# Anti-sigma F factor antagonist: a helical minibinder, variant by variant

The target is the anti-sigma F factor antagonist.

Target sequence: MVNYSLEHKNLYIEFMCSELDHHVANEIREEIDNLLSVNQVKNVVFNFENINFMDSSGIGVIIGRYKKISNEGGRVSVINISSRVKKIFDLSGLNKIIGIYDTYEEALSSL

Starting binder sequence: MTPEELEDVEDQGDVFREIYKDDPEGLKALIEMYERLLRNPKYNDPEARKAAQILLEALRRANQ

In silico complex, binder last:
């Protein structure tokens, strides 16, 4: 359910679902955790281009991966977030710990 | 609550504590929002409710 690439310990993840919610959250969590377990990852950039909605399960997936990455001194960023999903993101407080950018290049510059 | 769910509560709670360390009123408002969500009878999918319950418990732990 995700496409990914890894360069210089920067893991790029594109969600292939339209809703990051309880229907997909466990599978997405497992896919990301497997990638983190088999690779050396410092930073993560999530591409929200396809995401039109997020619920508590989705928030949990993002927070949990943030904790894993931040515990090792890395950073988490988000790109291509819609205005609707950004409101959900901001209401949960995630904007205080996760940078939001328009492009992957801008997200990388902030690292 | 399963051991895996308790670990999620602890991990999310730690993150919310950091997010809201200087904004206790914002944390309380978010707690109230999830309490209202869980009291809504139209919010009835068991898996969605479980995730909201874990998040609410994490927020409450952050507020201690």
């Amino acid at each position: 359910m995700v496409n990914y690439s890894l360069e210089h310990k920067n893991l790029y993840i594109e969600f292939m679902c339209s809703e990051l919610d309880h229907h997909v959250a466990n599978e997405i969590r497992e896919e990301i955790d497997n990638l983190l377990s088999v690779n050396q990852v410092k930073n993560v950039v999530f591409n929200f281009e396809n995401i039109n909605f997020m619920d508590s399960s989705g928030i949990g997936v993002i927070i949990g991966r943030y904790k894993k990455i931040s515990n090792e001194g890395g950073r988490v960023s988000v790109i291509n977030i819609s205005s609707r999903v950004k409101k959900i993101f901001d209401l949960s407080g995630l904007n205080k710990i996760i940078g939001i950018y328009d492009t992957y290049e801008e997200a990388l510059s902030s690292l | 609550m399963t051991p895996e769910e308790l670990e999620d509560v602890e991990d999310q709670g730690d993150v919310f504590r950091e997010i809201y360390k200087d904004d206790p009123e914002g944390l309380k408002a978010l707690i109230e929002m999830y309490e209202r969500l869980l009291r809504n009878p139209k919010y009835n999918d068991p898996e969605a409710r479980k995730a909201a319950q874990i998040l609410l418990e994490a927020l409450r732990r952050a507020n201690q």

Every structure and every binding outcome described here was computed, not measured.

## D11Q, F16L, I19W and D45S

With D11Q, F16L, I19W and D45S in place of the starting residues, the binder is predicted to bind the target far less readily. The starting design therefore remains the current lead. In it, helix 1 sets D11 in a salt bridge with the target's K67, F16 against I63, and I19 against G93, K96 and I97, while loop residue D45 touches H22. The variant has no reliable modelled placement, so its new contacts cannot be read. Tryptophan may simply be too bulky for the space that I19 fills.

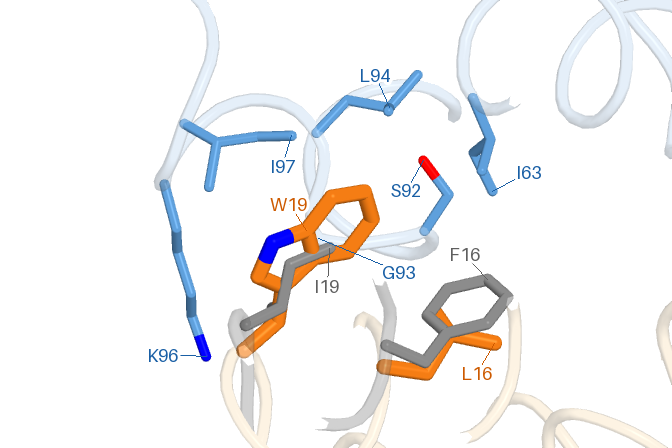
Close-up of I19W and F16L near target residues I63, S92, G93, L94, K96 and I97, with the old side chain in gray, the new one in orange and the target in blue. The close-ups each come from a single predicted structure, whose polar contacts are dashed; a bond that most other predictions lack is treated as absent in the text.

## Q12L and A48P

My guess is that Q12L with A48P weakens binding greatly, and the current lead is unchanged. Q12, on helix 1, lies against the target's I63; A48, on helix 3, rests on H22. The model does not settle on a dependable arrangement for this variant. Proline usually disrupts a helix, so A48P is a plausible part of the problem, though the pair was not separated.

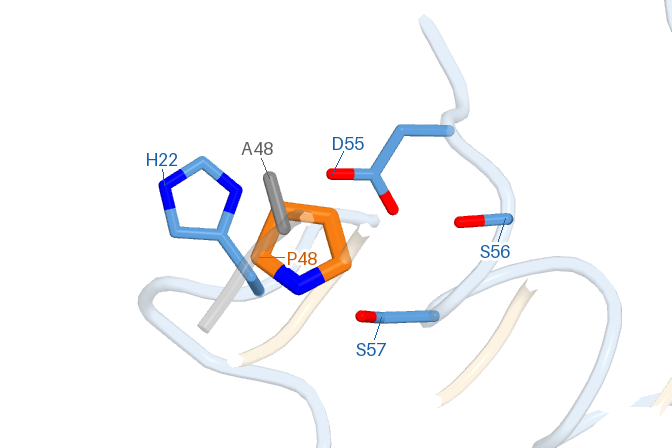
Close-up of A48P near target residues H22, D55, S56 and S57.

## D11Y, D14Q, I19L and Y20F

Where D11Y, D14Q, I19L and Y20F are made, this binder's predicted affinity slips a long way, and none of the four is kept. In the current lead, D11 and D14 both form salt bridges with the target's K67, I19 sits against G93, K96 and I97, and Y20 hydrogen-bonds to the backbone of S92. No trustworthy contacts are available for the variant. Two negative charges facing a lysine are gone at once, which may account for some of the loss.

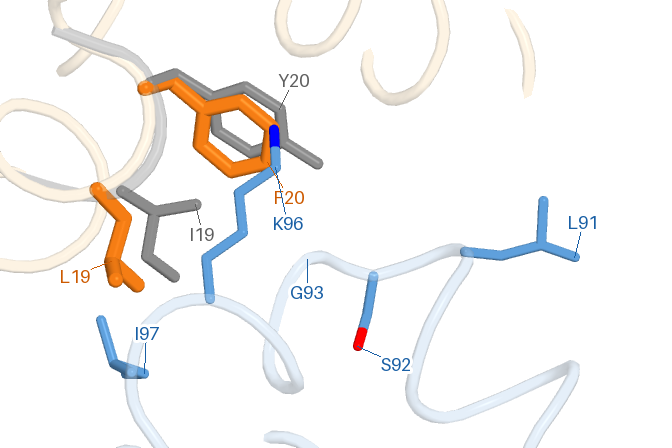
Close-up of I19L and Y20F, laid onto the earlier design's position, near target residues L91, S92, G93, K96 and I97.

## E10D, D11N, Y20Q and D45L

With E10D, D11N, Y20Q and D45L introduced, the binder is expected to bind the target much less readily, so the current lead stands. E10 makes only slight contact with the target's K67, beside the stronger salt bridge from D11. Y20 holds the backbone of S92, and D45 meets H22. The variant's interface is not modelled clearly enough to describe. D11N keeps a similar size but drops the charge that suits K67, one possible cost among four substitutions.

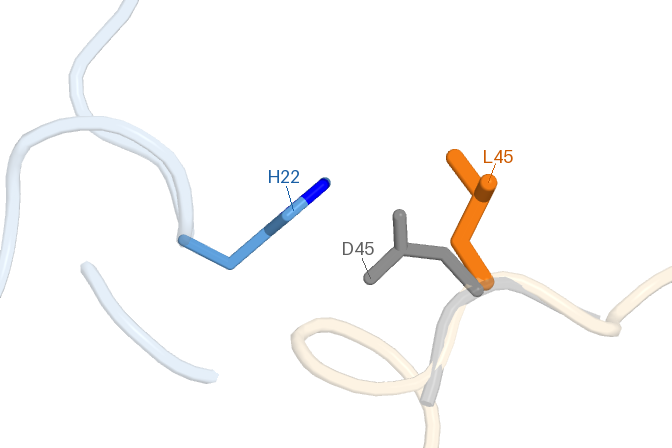
Close-up of D45L, laid onto the earlier design's position, near target residue H22.

## Y34Q and N44T

My guess is that Y34Q with N44T strengthens binding, by a plain margin. Both substitutions are carried forward in a new current lead. On helix 2, Y34 only grazes the target's S56 and I59, whereas Q34 forms a hydrogen bond to S56. Loop residue 44 has no steady contact with the target before or after. A polar side chain suits a serine neighbor, so Q34 may be helping, but the two substitutions were not tested apart.

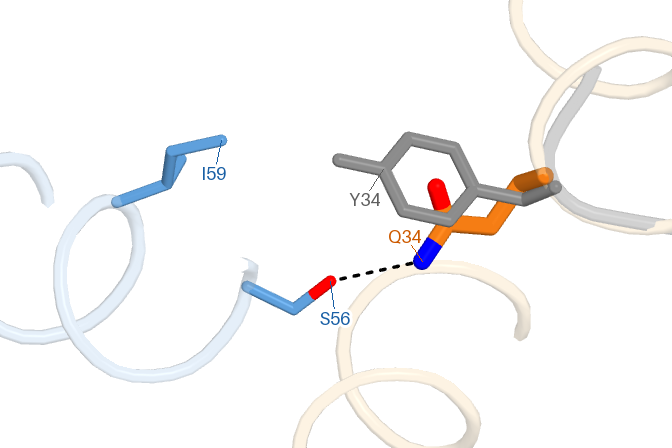
Close-up of Y34Q near target residues S56 and I59.

## Q12Y, D14E, F16L and N40D

Where Q12Y, D14E, F16L and N40D are made, this binder's predicted affinity falls sharply, and the current lead stays as it was. Q12 and F16 both lie against the target's I63, D14 pairs with K67, and N40, in a loop, has no steady contact. The variant's placement is too uncertain to compare. D14E preserves the negative charge, so charge loss is not the explanation here; F16L, which gives up an aromatic ring against I63, may matter more.

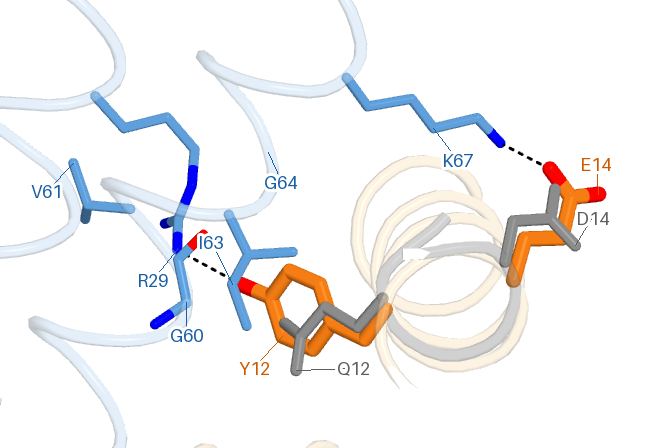
Close-up of Q12Y and D14E near target residues R29, G60, V61, I63, G64 and K67.

## D8G and F16K

With D8G and F16K made together, the binder is predicted to bind the target far less readily. Neither is adopted. In the current lead, D8 forms a salt bridge with the target's R29 near the start of helix 1, and F16 rests on I63. The model offers no firm view of the altered interface. A charged lysine is a poor match for greasy I63, which probably contributes, although the loss of D8's charge could also count.

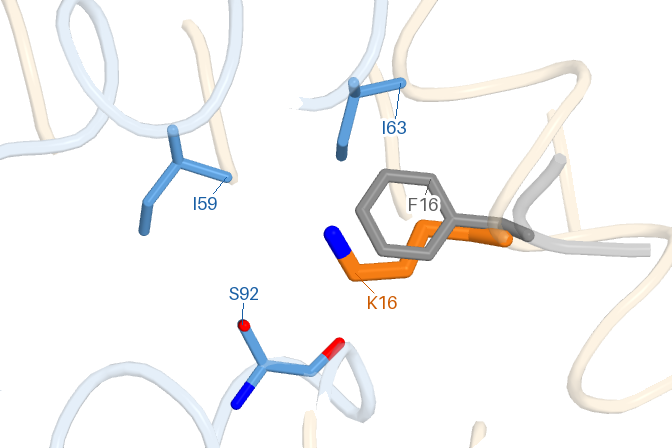
Close-up of F16K near target residues I59, I63 and S92.

## A52F and L55I

My guess is that A52F with L55I weakens binding severely, leaving the current lead in place. Both positions are on helix 3. A52 makes slight contact with the target's S56, and L55 lies against S56 and I59. What replaces those contacts is not reliably modelled. L55I is a modest change in shape, whereas A52F adds a large ring where there was only a methyl group, so crowding is a reasonable suspicion.

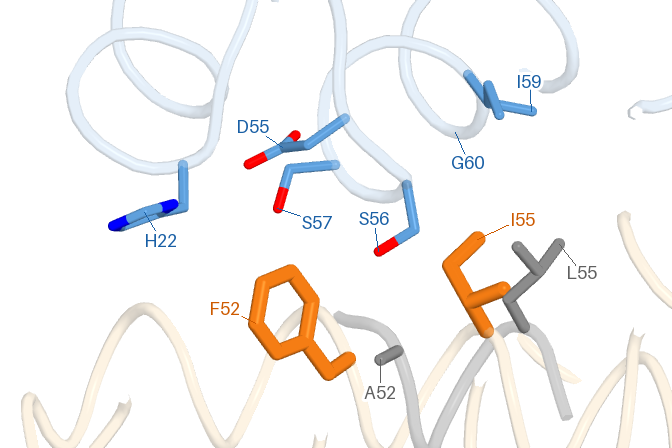
Close-up of L55I and A52F near target residues H22, D55, S56, S57, I59 and G60.

## D8L, D11E, E18K and Q34E

Where D8L, D11E, E18K and Q34E are made, this binder's computed affinity drops heavily, and the current lead is retained. This time the contacts can be read. L8 still touches the target's R29 but without the salt bridge. E11 touches G64 and K67 and pairs with R65 instead of K67. K18 loses E18's hydrogen bond to Y66 and only brushes S70, while E34 keeps the hydrogen bond to S56. Removing the acid opposite R29 is one likely cost.

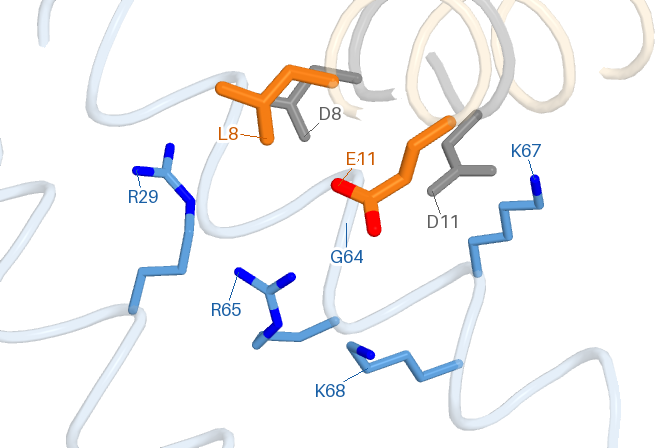
Close-up of D11E and D8L near target residues R29, G64, R65, K67 and K68.

## E7Q, F16Y, Y20R and A29K

With E7Q, F16Y, Y20R and A29K in place, the binder is predicted to bind the target about as before, so the current lead does not change. Y16 keeps the contact with the target's I63 and adds a hydrogen bond to the backbone of S92. R20 gives up Y20's light contacts with L91, S92, G93 and K96, and D23 touches K96 without its former salt bridge. Positions 7 and 29 have no steady contact either way. The gain and the losses may roughly cancel.

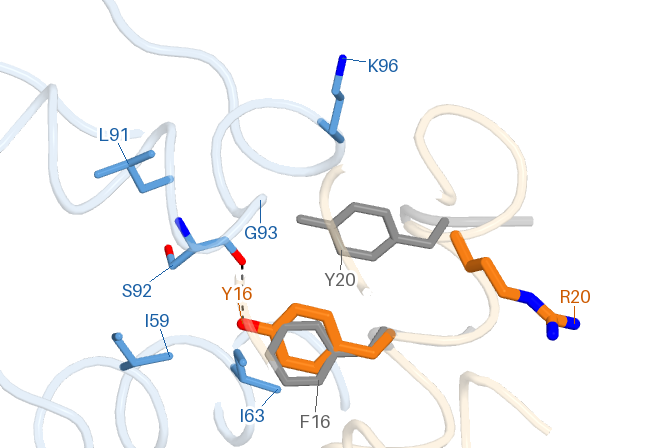
Close-up of F16Y and Y20R near target residues I59, I63, L91, S92, G93 and K96.

## E7Q, Q34K, D45H and A51G

My guess is that E7Q, Q34K, D45H and A51G together leave binding unchanged, and the current lead stays. K34 keeps the hydrogen bond to the target's S56, and H45 still rests on H22. G51, on helix 3, touches S56 and S57 more lightly than A51 did, and nearby L55 loses its contact with I59. Residue 7 remains without a steady contact. Alanine and glycine differ by just a methyl group, so the direct loss at position 51 may be small.

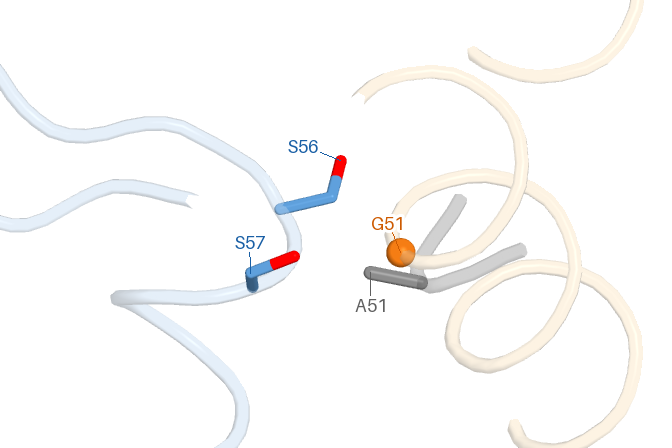
Close-up of A51G near target residues S56 and S57.

## E4R, D14Q, A48G and L55F

Where E4R, D14Q, A48G and L55F are made, this binder's predicted affinity slips by a large amount, and all four are dropped. Q14 keeps a hydrogen bond to the target's K67 but not the salt bridge. G48 touches H22 only lightly, and F55 still meets S56 and I59. Elsewhere, D45 gains a hydrogen bond to H22, while Q34 loses its hydrogen bond to S56, E47 its contact with H22, and A51 its contact with S56. R4 lightly touches R29, and two like charges so close may repel.

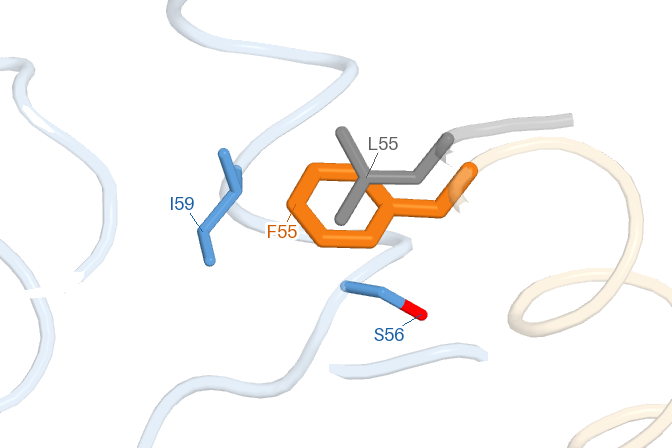
Close-up of L55F near target residues S56 and I59.

## E10H, D14G, D45Y and L55T

With E10H, D14G, D45Y and L55T made, the binder is expected to bind the target far less readily, and the current lead holds. E10 sits at the edge of the target's K67, D14 pairs with that lysine, D45 touches H22, and L55 covers S56 and I59. The variant's own contacts are not dependable. D14G removes both the side chain and the charge that meet K67, a likely but unproven share of the loss.

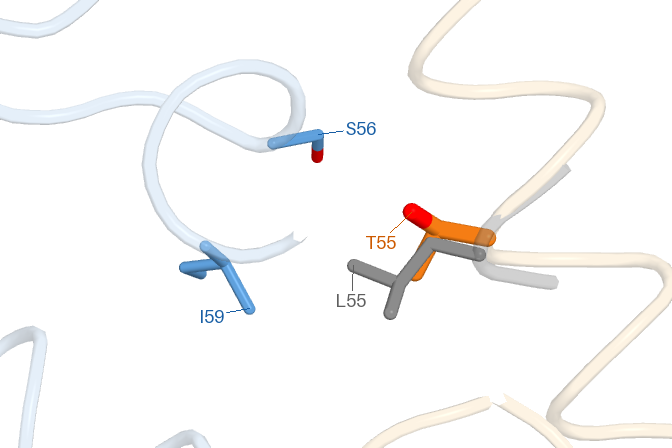
Close-up of L55T near target residues S56 and I59.

## F16Y and E47K

My guess is that F16Y with E47K leaves binding unchanged, with no new lead. Y16 stays against the target's I63, also touches S92, and hydrogen-bonds to its backbone. K47, on helix 3, rests on H22 as E47 did. Meanwhile I19 loses its contact with G93, and L55 its contact with S56. Tyrosine keeps the aromatic ring of phenylalanine, which may be why this position accepts it.

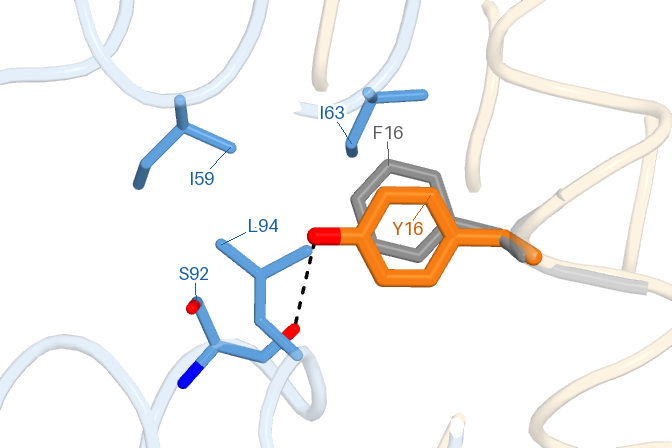
Close-up of F16Y near target residues I59, I63, S92 and L94.

## D8Y and E47S

Where D8Y and E47S are made, this binder's predicted affinity falls a long way, and the current lead remains. D8 forms a salt bridge with the target's R29, and E47 lies against H22. The replacements have no reliable modelled position. Tyrosine is neutral at ordinary pH, so it cannot replace the charge pairing with R29, which may explain part of the drop.

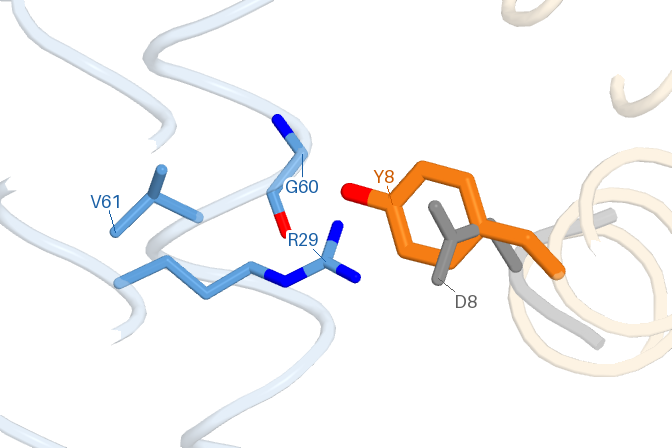
Close-up of D8Y near target residues R29, G60 and V61.

## D14V, F16V, I19V and L30M

With D14V, F16V, I19V and L30M in place, the binder is predicted to bind the target much less readily, so none is kept. V14 still touches the target's K67 but cannot form the salt bridge, and V16 only skims I63. V19 keeps its contacts with G93, K96 and I97, as M30 does with S92. Y20 gains a hydrogen bond to the backbone of S92, but D8 loses its salt bridge with R29, E47 its contact with H22, and L55 its contact with S56. The smaller, non-aromatic V16 probably covers I63 less well.

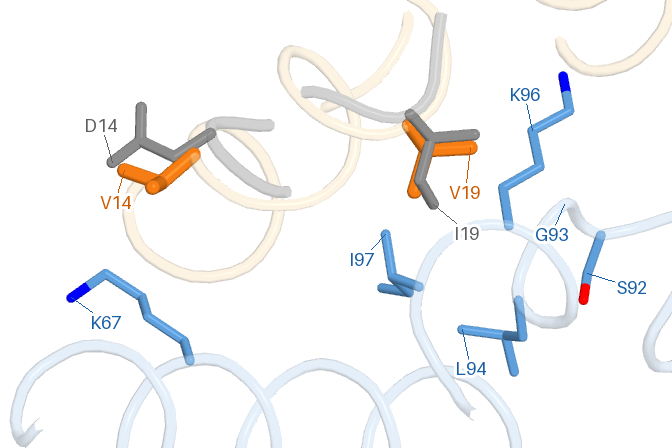
Close-up of I19V and D14V near target residues K67, S92, G93, L94, K96 and I97.

## Q12Y, Y20F, D45H and I54V

My guess is that Q12Y, Y20F, D45H and I54V together strengthen binding, again by a plain margin. All four join the current lead. Y12 touches the target's G60, I63 and G64, where Q12 reached only I63, and it hydrogen-bonds to the backbone of G60. F20 keeps light contact with S92, G93 and K96, H45 stays on H22, and residue 54 has no steady contact. D11 loses its salt bridge with K67, and E47 its contact with H22. The larger aromatic side chain at position 12 may outweigh those losses, though its effect is not isolated.

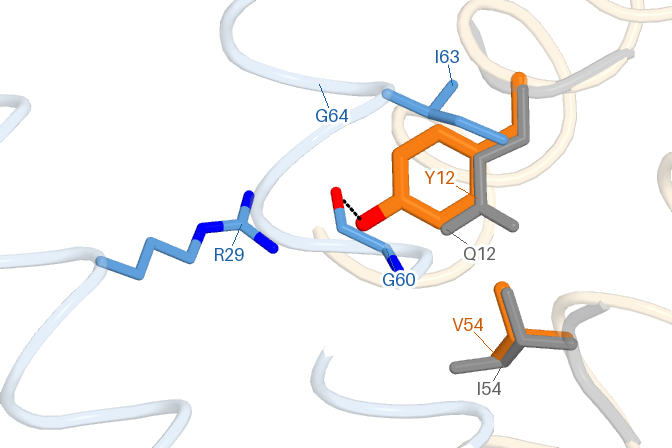
Close-up of Q12Y and I54V near target residues R29, G60, I63 and G64.

## F16I and E18A

Where F16I and E18A are made, this binder's predicted affinity slips severely, and the current lead stands. I16 no longer holds the target's I63. A18 loses both the hydrogen bond to Y66 and the contacts with Y66 and I97. Y12 also gives up its hydrogen bond to the backbone of G60 and its contact with G64. Alanine is too short and nonpolar to do glutamate's work here, a likely contributor alongside F16I.

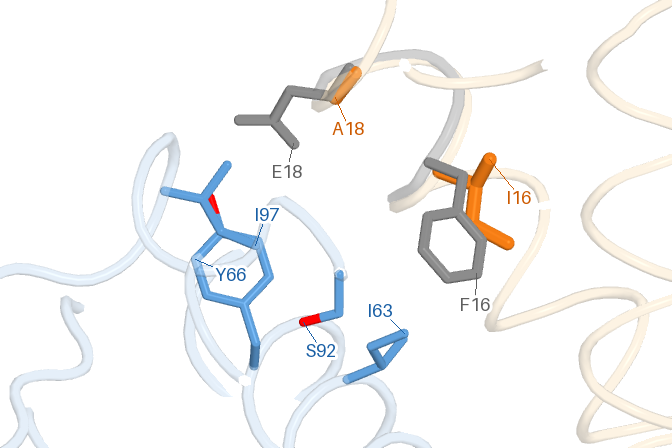
Close-up of E18A and F16I near target residues I63, Y66, S92 and I97.

## Y12M, V15L, F16Y and L30A

With Y12M, V15L, F16Y and L30A made, the binder is expected to bind the target far less readily, and the current lead is kept. M12 holds only I63 of the target, L15 keeps Y66 and K67 but loses I63, and A30 merely grazes L91 instead of resting on S92. Y16 gains a hydrogen bond to the backbone of S92, F20 now touches G93 and K96, and D23 touches K96. Salt bridges from D8 to R29 and D14 to K67 vanish, as does E18's hydrogen bond to Y66. Methionine lacks tyrosine's ring and hydroxyl, a plausible part of the loss.

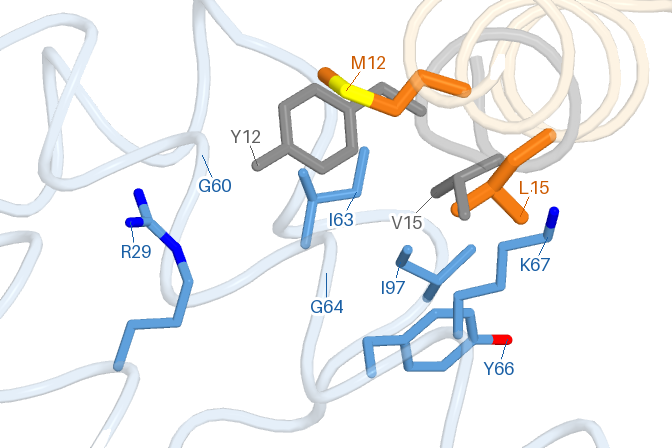
Close-up of V15L and Y12M near target residues R29, G60, I63, G64, Y66, K67 and I97.

## The final design

The best design carries Q12Y, Y20F, Y34Q, N44T, D45H and I54V, and is predicted to bind much more strongly than the starting one.

Final binder sequence: MTPEELEDVEDYGDVFREIFKDDPEGLKALIEMQERLLRNPKYTHPEARKAAQVLLEALRRANQ

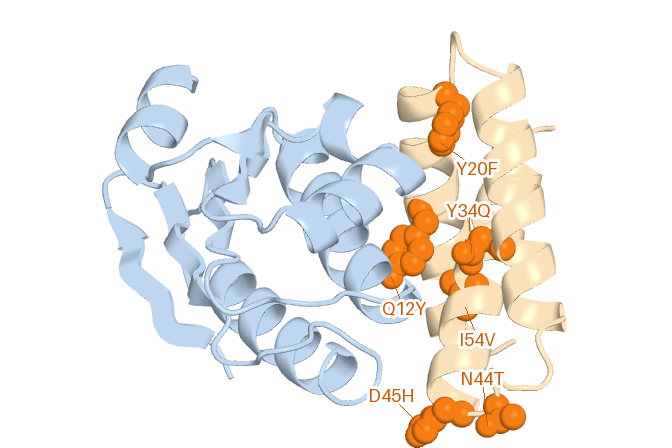
The whole final complex, with the target in pale blue, the binder in pale orange, and the side chains that differ from the start shown as orange spheres.

## What this target wants from a binder

The predictions favor a first helix that is acidic where it meets the target's R29 and K67 and greasy or aromatic where it meets I63 and I97. D8 and D14 are the clearest acidic positions: every variant that replaced either fared much worse, even when D14E kept the charge. D11 follows the same pattern, but its salt bridge is absent from the final design, so its role is less certain. E18 appears useful for its contacts with Y66.

Position 16 favors an aromatic side chain. F16Y twice came through unchanged, while leucine, isoleucine, valine and lysine appeared only in much weaker variants. Tyrosine at position 12 belongs to the best design, yet it also occurred in a failed combination, so it helps only in suitable company. V15, I19, L30 and L55 are best left alone on present evidence, since even similar greasy replacements accompanied large losses.

Around H22 and S56 the demands look looser. Histidine at position 45, lysine at 47 and glycine at 51 were all tolerated in some variant, and glutamine or lysine at 34 can hydrogen-bond to S56. A48 is better kept, as both proline and glycine there came with heavy losses.

The things to avoid are positive charge near R29, lost acids opposite R29 and K67, and a lysine or small side chain over I63. Because substitutions were always made in groups, these remain predicted tendencies, not proven effects of single residues.